A nanobody against a DUF4783 domain-containing protein from Bacteroidales

Target sequence: MYNFLKITCLLLPLLVCGRLSAQSQNPERLDVFTPISKYIVSGDAECLSAWFDENLDLSVIAQEGNASRNQAKRIIKAFFSSYTPRDFTITHTAEKANMKYALGNLSAGGENFTVTIFITTKGDGYKIQQFKIEKM

Starting nanobody sequence: QVQLVESGGGLVQAGGSLRLSCGASGTIHNIIFMGWYRQASGKQRELVASILSDGSMKYADSVKGRFTISRDNAKNTVYLQMNSLKPEDTAVYYCKAEELRGYRINSYWGQGTQVTVSS

This is the structural model for those sequences.
Amino acid sequence: MYNFLKITCLLLPLLVCGRLSAQSQNPERLDVFTPISKYIVSGDAECLSAWFDENLDLSVIAQEGNASRNQAKRIIKAFFSSYTPRDFTITHTAEKANMKYALGNLSAGGENFTVTIFITTKGDGYKIQQFKIEKM
Amino acid sequence: QVQLVESGGGLVQAGGSLRLSCGASGTIHNIIFMGWYRQASGKQRELVASILSDGSMKYADSVKGRFTISRDNAKNTVYLQMNSLKPEDTAVYYCKAEELRGYRINSYWGQGTQVTVSS
Repeated sequence: MYNFLKITCLLLPLLVCGRLSAQSQNPERLDVFTPISKYIVSGDAECLSAWFDENLDLSVIAQEGNASRNQAKRIIKAFFSSYTPRDFTITHTAEKANMKYALGNLSAGGENFTVTIFITTKGDGYKIQQFKIEKM
Repeated sequence: QVQLVESGGGLVQAGGSLRLSCGASGTIHNIIFMGWYRQASGKQRELVASILSDGSMKYADSVKGRFTISRDNAKNTVYLQMNSLKPEDTAVYYCKAEELRGYRINSYWGQGTQVTVSS
């Protein structure tokens, strides 16, 4: 009987990775970047990719192009394997209508990177339309 | 096609001042971020100062109280006033702008301007 409760509690973290920013009180003040930042600093390409649109503009160390969510996940996973994240701090945000922008600093694998994240409202929530990692 | 152009760099003695300017060679419509970065020889590029479209500003701890960022909205030009310069401020200074155009962010970098502070 308690085994179902324990299993349910253990599964909640996995469900949360697919259901971000449920606590928003104001659309203009929705903090989608807190959960995204957590997945970046933990190197969690699986949970990060749940924020990707079906197709997005992806740029990783000058390798750029439009990518499917699954292609982007594989590229980002390879990046996190090569450059293990240590710290990620969002330094700037901007919002306009249904769009959100963030610029952040990533320390990974002994290198520093600038990360650009651009999000729009699409159908059932916010989705990343552009994701860029530039070496500093 | 748009290119940022920095100017105002040069050689100055410690304790001196310089004013950097960054302008665009073309039209940028909706700039949401403008910032100054610097790269000292053998080091990685770092953010020095930035200004957002709402006017909020940020500075690296190493330059607070000495450097001032400002923007002329009519000209879409950003300035960096650098006072009380130290030899440690010697670097190539780069301007960055991010433009929101439709549903896309376009990023622009300048070519850089050298600042050298002699002791």

The site lay mostly on the target's β-strands. It offered aromatic and hydrophobic side chains (His92, Met99, Tyr101, Leu103, Phe118) along with charged ones (Asp57, Lys96, Lys132, Glu134). The nanobody, or binder, met it with all three CDR loops and part of its framework. Residues are numbered sequentially along each chain, without an antibody numbering scheme.

All structures and binding effects here were computed, and none was measured. Each round made substitutions in the baseline, the best design up to that point, and was compared with it.

Round 1 made S53E in CDR2, where the binder's Ser53 had no steady contact with the target. Predicted affinity was lower, and the starting design remained the baseline. Glu53 formed a salt bridge with the target's Lys96, while the binder's Gln44 lost a hydrogen bond to target Asn112 and gained contact with Met136. The new charge pair apparently did not repay its costs in this setting.

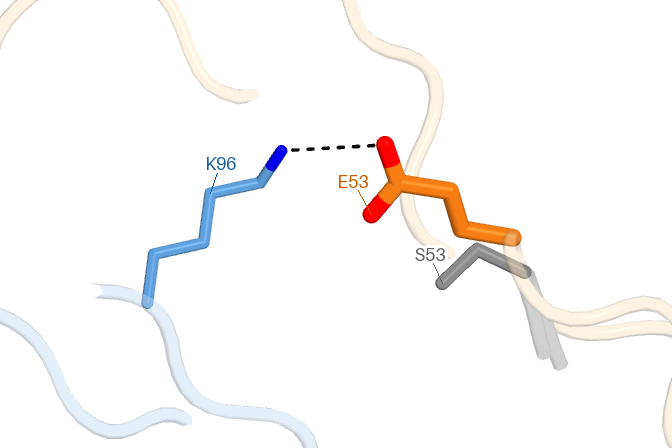
S53E is shown with target Lys96, with the old side chain in gray, the new one in orange and the target's residues in blue. Each close-up shows one of several predicted models, with close polar atoms joined by dashes; a bond that most other predictions lack is treated as absent in the text.

Round 2 made F33H+I105M. In the binder's CDR1, Phe33 had rested against target His92 and Leu103; in CDR3, Ile105 had packed against target Tyr101 and Phe118 and hydrogen-bonded through its backbone to Gln130. The pair came out far behind in the prediction, with no reliable binding pose. Two hydrophobic contact residues had changed together, so neither could be blamed alone.

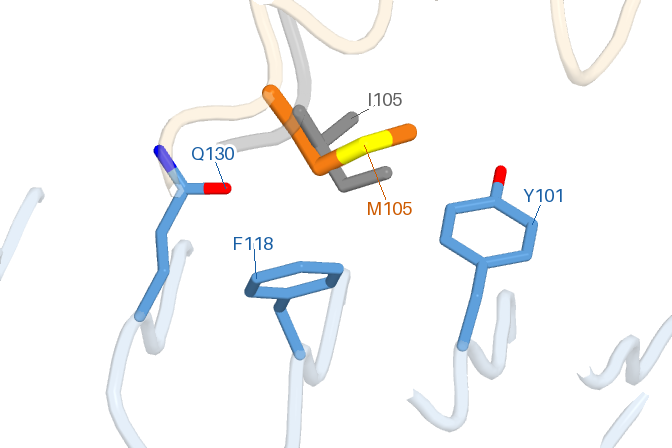
I105M is shown with target Tyr101, Phe118 and Gln130.

Round 3 made F33S alone, removing the ring that lay on target His92 and Leu103. Predicted affinity was much lower, and the complex could not be modelled with confidence. The starting design seemed to depend on that aromatic packing.

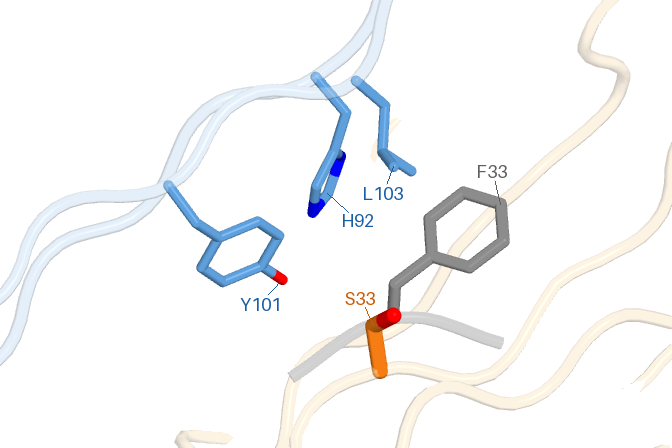
F33S is shown with target His92, Tyr101 and Leu103.

Round 4 made R104G in CDR3, where the binder's Arg104 had lain against target Asp57 and formed a salt bridge with it. The variant was far inferior by the score and had no dependable pose. Glycine removes the charge and also loosens the backbone, and either could have mattered.

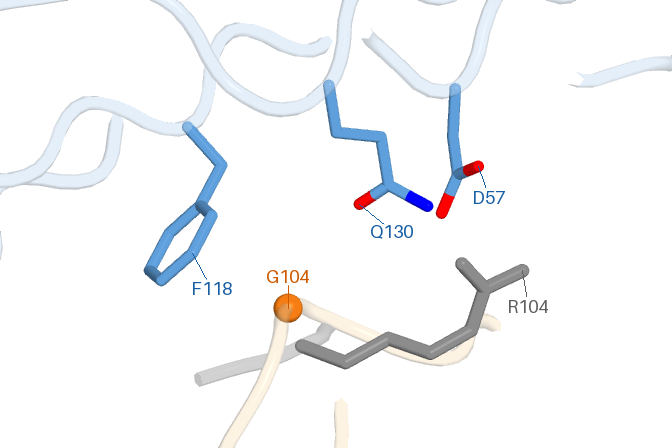
R104G is shown with target Asp57, Phe118 and Gln130.

Round 5 made Y103I, replacing the CDR3 tyrosine that packed against the target's Met99. It came out far behind in the prediction, again without a trustworthy pose. Isoleucine is shorter and branches close to the backbone, so it may have lacked the reach or disturbed the loop.

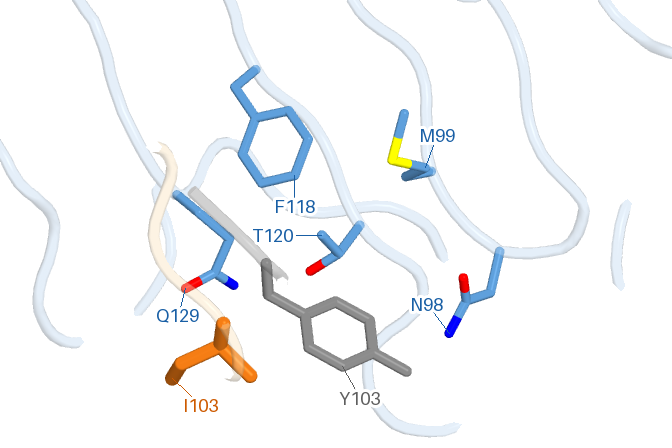
Y103I is shown with target Asn98, Met99, Phe118 and Thr120.

Round 6 made K58R in CDR2, where the binder's Lys58 hydrogen-bonded to the backbone of target Thr91. Predicted affinity was lower. Arg58 kept that bond and added packing against target Thr91 and His92, so the contacts did not explain the loss.

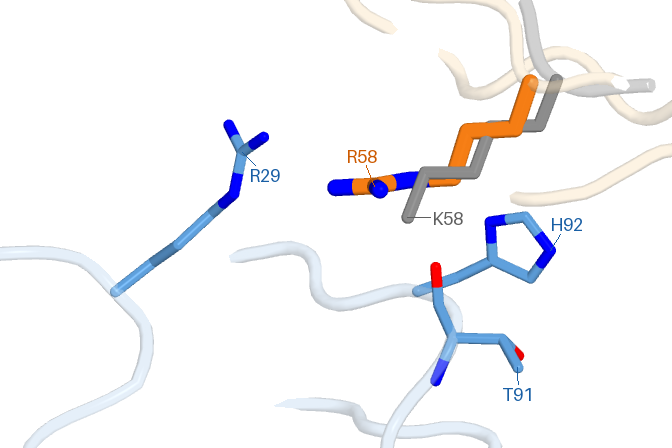
K58R is shown with target Arg29, Thr91 and His92.

Round 7 made R104S, putting a small polar residue in place of the arginine paired with target Asp57. The design was far inferior by the score, and its pose was uncertain. Since serine fared like glycine, the missing long, positive side chain was a likelier cause than backbone flexibility alone.

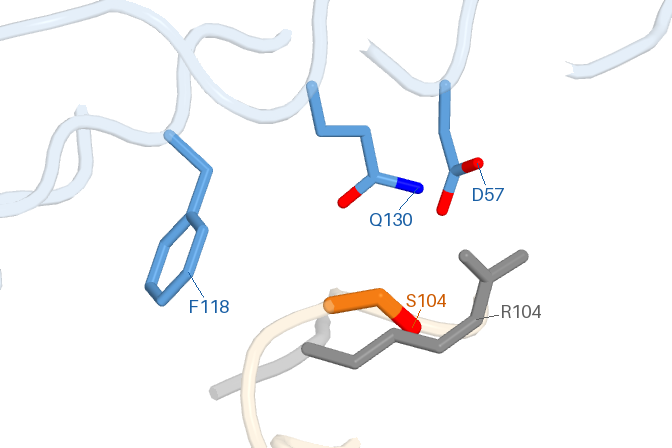
R104S is shown with target Asp57, Phe118 and Gln130.

Round 8 made L52G+Y103R. The binder's Leu52, in CDR2, had packed against target His92, and its Tyr103 against target Met99. Predicted affinity was much higher, and this design became the baseline.

Gly52 only grazed target His92, and Arg103 only brushed target Phe118 and Thr120. The new contacts arose in the binder's framework: Tyr37 met target Met136, Leu47 met Thr91, and Gln44 hydrogen-bonded to the backbone of Gly110. The nanobody may have settled differently on the strands, but the credit could not be divided between the substitutions.

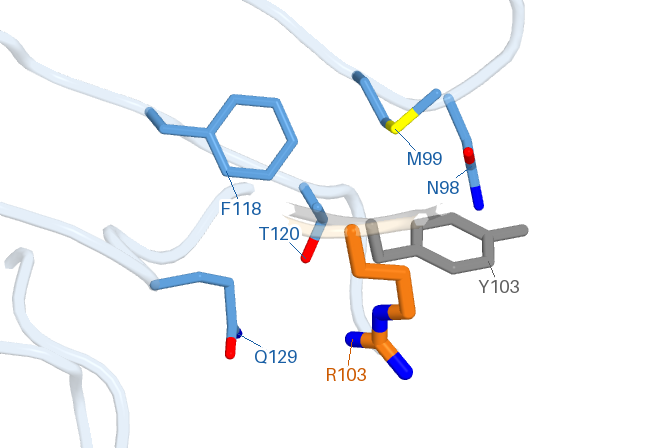
Y103R is shown with target Asn98, Met99, Phe118 and Thr120.

Round 9 made I105N. The binder's Ile105 now packed against target Tyr101, Thr116 and Phe118, with its backbone bonded to Gln130. The variant came out far behind in the prediction. Asn105 still touched target Tyr101 and Thr116 but lost Phe118 and the backbone bond. Among other shifts, the binder's Glu98 lost its hydrogen bond to target Tyr101 and sat near the like-charged Glu134. A polar amide probably suited this largely aromatic patch poorly.

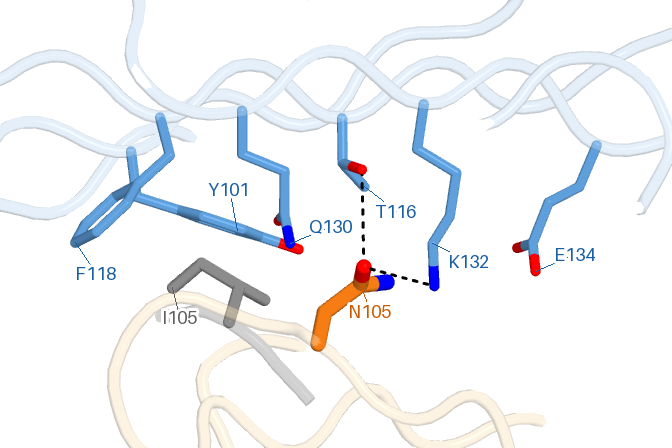
I105N is shown with target Tyr101, Thr116, Phe118 and Gln130.

Round 10 made R103M, where the binder's arginine lightly touched target Phe118 and Thr120. Predicted affinity was essentially unchanged, and the baseline kept Arg103. Methionine made the same faint contacts, suggesting that a long, flexible chain was enough and the positive charge was dispensable.

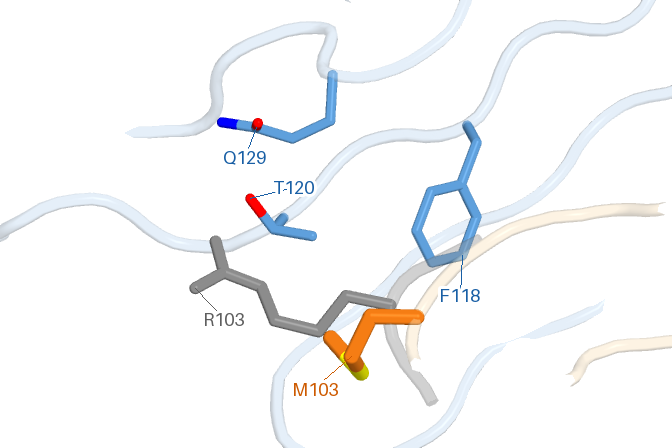
R103M is shown with target Phe118, Thr120 and Gln129.

Round 11 made L100M+S107P in CDR3. The binder's Leu100 had packed against target Lys96, Met99 and Phe118, and its Ser107 had hydrogen-bonded to target Lys132. This pair was far inferior by the score. Met100 lost contact with target Lys96, and Pro107, lacking a hydroxyl, scarcely reached Lys132. The binder's Gln44 and Leu47 also lost contacts, although Ile32 and Ser56 gained some. Proline may have strained the loop, but its effect was not separated from methionine's.

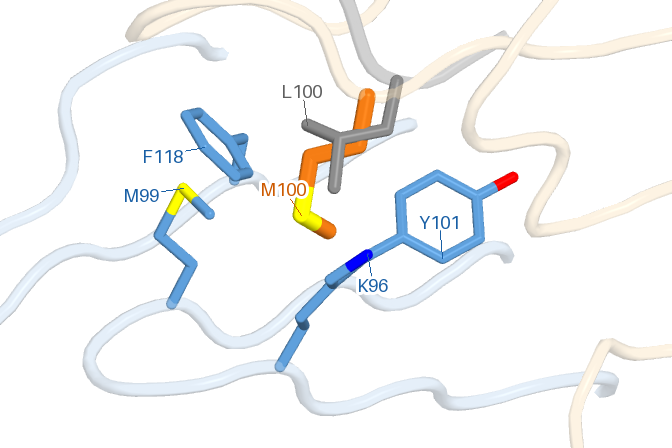
L100M is shown with target Lys96, Met99, Tyr101 and Phe118.

Round 12 made F33S on the baseline carrying L52G+Y103R, where the binder's Phe33 packed against target His92, Tyr101 and Leu103. Predicted affinity was higher, and the substitution was carried forward.

Ser33 made only slight contact with target His92 and Leu103. However, the binder's Ser53 gained a hydrogen bond to target Tyr101, Tyr37 reached Thr114, and the Arg45 backbone bonded to Asn112, while Gln44 and Leu47 gave up contacts. Removing the ring perhaps let its neighbours approach the target. The same substitution had cost the starting design its pose, so its value depended on one or both of the round 8 changes.

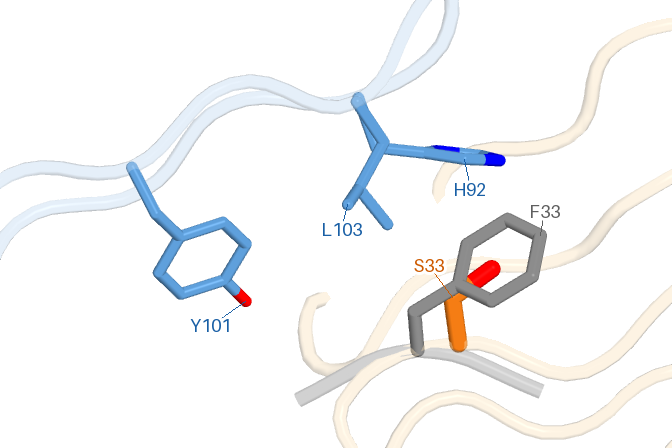
F33S is shown with target His92, Tyr101 and Leu103.

Round 13 made R103F, at a point when the binder's Arg103 rested on target Phe118. It came out behind in the prediction. Phe103 packed more widely, against target Met99, Phe118 and Thr120, but the binder's Ser53 lost its hydrogen bond to target Tyr101. A rigid ring may have shifted the fit where the flexible arginine and methionine could adapt.

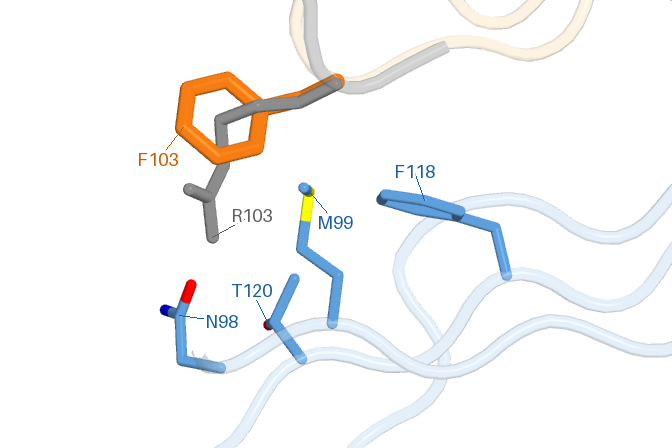
R103F is shown with target Asn98, Met99, Phe118 and Thr120.

Round 14 made M57T in CDR2, where the binder's Met57 had no lasting contact with the target. The two designs were about level by the score, and the baseline stood. Thr57 just skimmed target His92, consistent with a position at the margin of the interface.

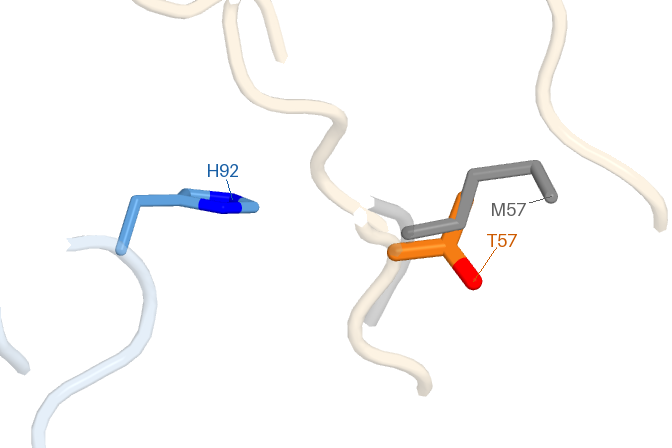
M57T is shown with target His92.

Round 15 made S53E, with the binder's Ser53 now hydrogen-bonded to target Tyr101. The variant came out ahead in the prediction and became the baseline. Glu53 kept a hydrogen bond to Tyr101, packed against it, and formed a salt bridge with the target's Lys96. In round 1 that salt bridge had come without the tyrosine contacts. The intervening substitutions had probably positioned the glutamate to engage both partners.

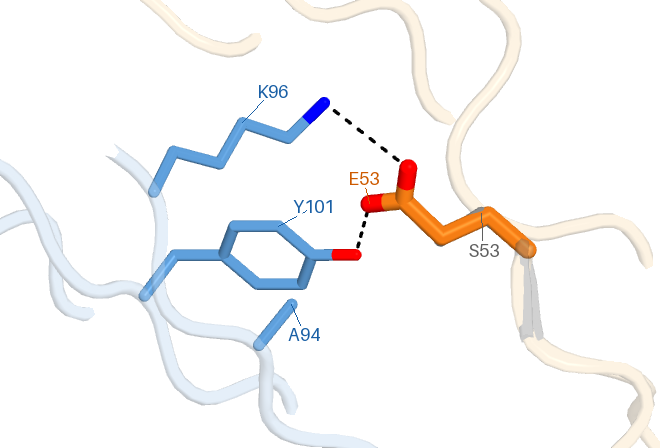
S53E is shown with target Ala94, Lys96 and Tyr101.

Round 16 made I105L. The binder's Ile105 lay against target Tyr101, Thr116 and Phe118, and its backbone bonded to both Gln130 and Lys132. Predicted affinity was lower. Leu105 retained the packing partners but lost the bond to target Lys132, and the binder's Glu53 no longer packed on target Tyr101. Hydrophobicity alone seemed insufficient: isoleucine's β-branching favors an extended backbone, which may have helped it pair with the target's strand.

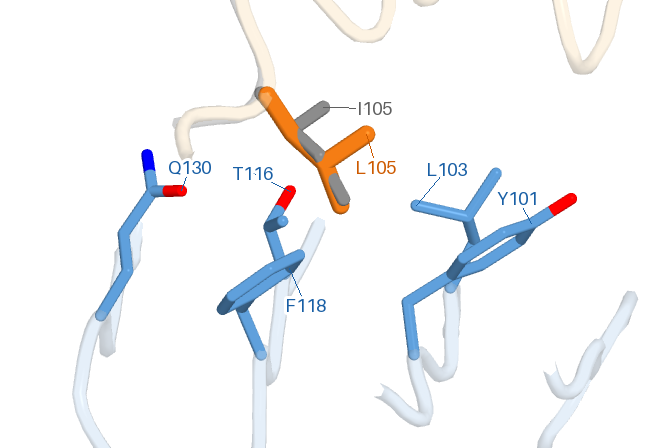
I105L is shown with target Tyr101, Thr116, Phe118 and Gln130.

Round 17 made S33N+S56N. The binder's Ser33 had been in light contact with target His92 and Leu103, and its Ser56, in CDR2, had hydrogen-bonded to His92. The design was far inferior by the score. Asn33 packed against target Leu103, but Asn56 lost the histidine bond and merely grazed Thr91. The binder's Glu53 also lost its packing on target Tyr101. Either larger side chain, or both, may have crowded this area.

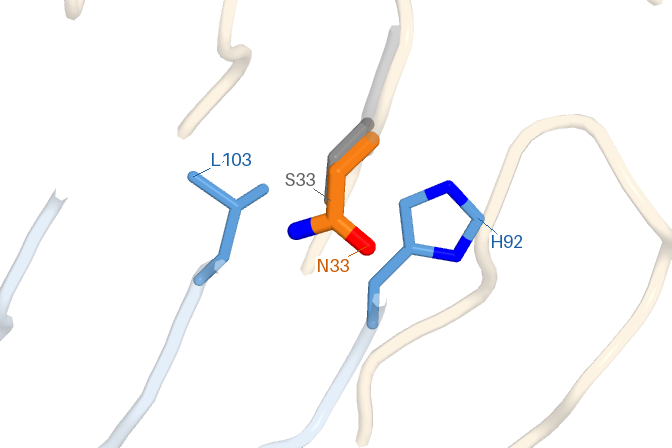
S33N is shown with target His92 and Leu103.

Round 18 made R103Q+I105H. The binder's Arg103 had rested on target Phe118, while Ile105 had packed on target Tyr101, Thr116 and Phe118 and made backbone bonds to Gln130 and Lys132. Predicted affinity was much lower.

Gln103 touched target Met99 and bonded through its backbone to Gln130. His105 gained a side-chain hydrogen bond to target Lys132 but lost Tyr101 and Gln130. The salt bridge from the binder's Lys96 to target Glu134 disappeared, as did packing by the binder's Tyr37 and Glu53. The result fitted a preference for isoleucine at 105, though glutamine could have contributed.

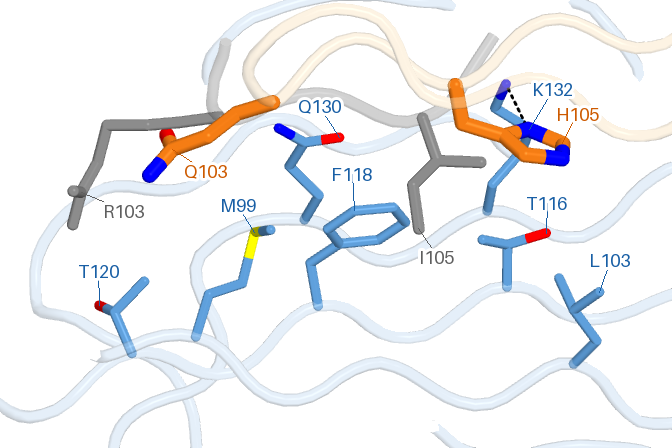
R103Q+I105H is shown with target Met99, Thr116, Phe118, Gln130 and Lys132.

The best design overall was the one from round 15, carrying F33S+L52G+S53E+Y103R. It had a confidently modelled interface and came out far ahead of the starting design in the prediction.

Final nanobody sequence: QVQLVESGGGLVQAGGSLRLSCGASGTIHNIISMGWYRQASGKQRELVASIGEDGSMKYADSVKGRFTISRDNAKNTVYLQMNSLKPEDTAVYYCKAEELRGRRINSYWGQGTQVTVSS

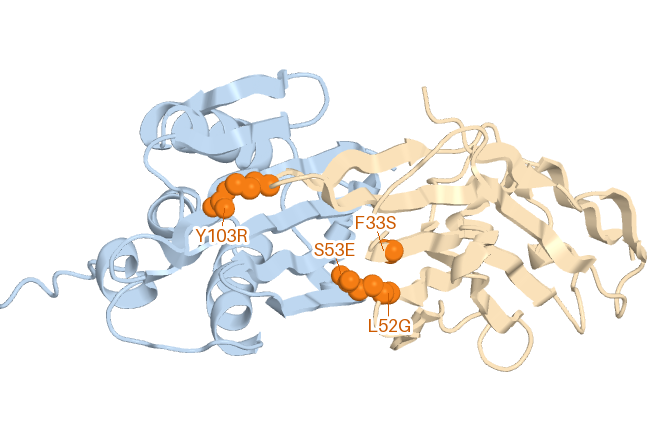
The whole final complex is shown with the target in pale blue, the binder in pale orange and the side chains that differ from the start as orange spheres.

For this target, the predictions favored a CDR3 that combined hydrophobic packing with well-placed charge. Binder position 105 did best as isoleucine, covering target Tyr101, Thr116 and Phe118 while its backbone bonded to Gln130 and Lys132. Position 104 called for arginine opposite target Asp57, and position 103 for a long, flexible chain such as arginine or methionine. The binder's Leu100 on target Met99 and Phe118, and its Ser107 on Lys132, were worth keeping, although they were only tested together.

In the binder's other loops, the predictions favored serine at 33 and glutamate at 53, the latter reaching target Lys96 and Tyr101, but both helped only in designs already carrying L52G+Y103R. The binder's Ser50 and Ser56 hydrogen-bonded to target His92. Further support came from its Tyr37 and Arg45 on target Met136 and its Lys96 paired with target Glu134, none of which was varied.

The predictions disfavored small residues at binder position 104, polar residues or even leucine at 105, isoleucine or phenylalanine at 103, arginine at 58, and asparagines at 33 and 56 together. Added contacts did not reliably raise predicted affinity, and a substitution's worth could reverse once the residues around it had changed.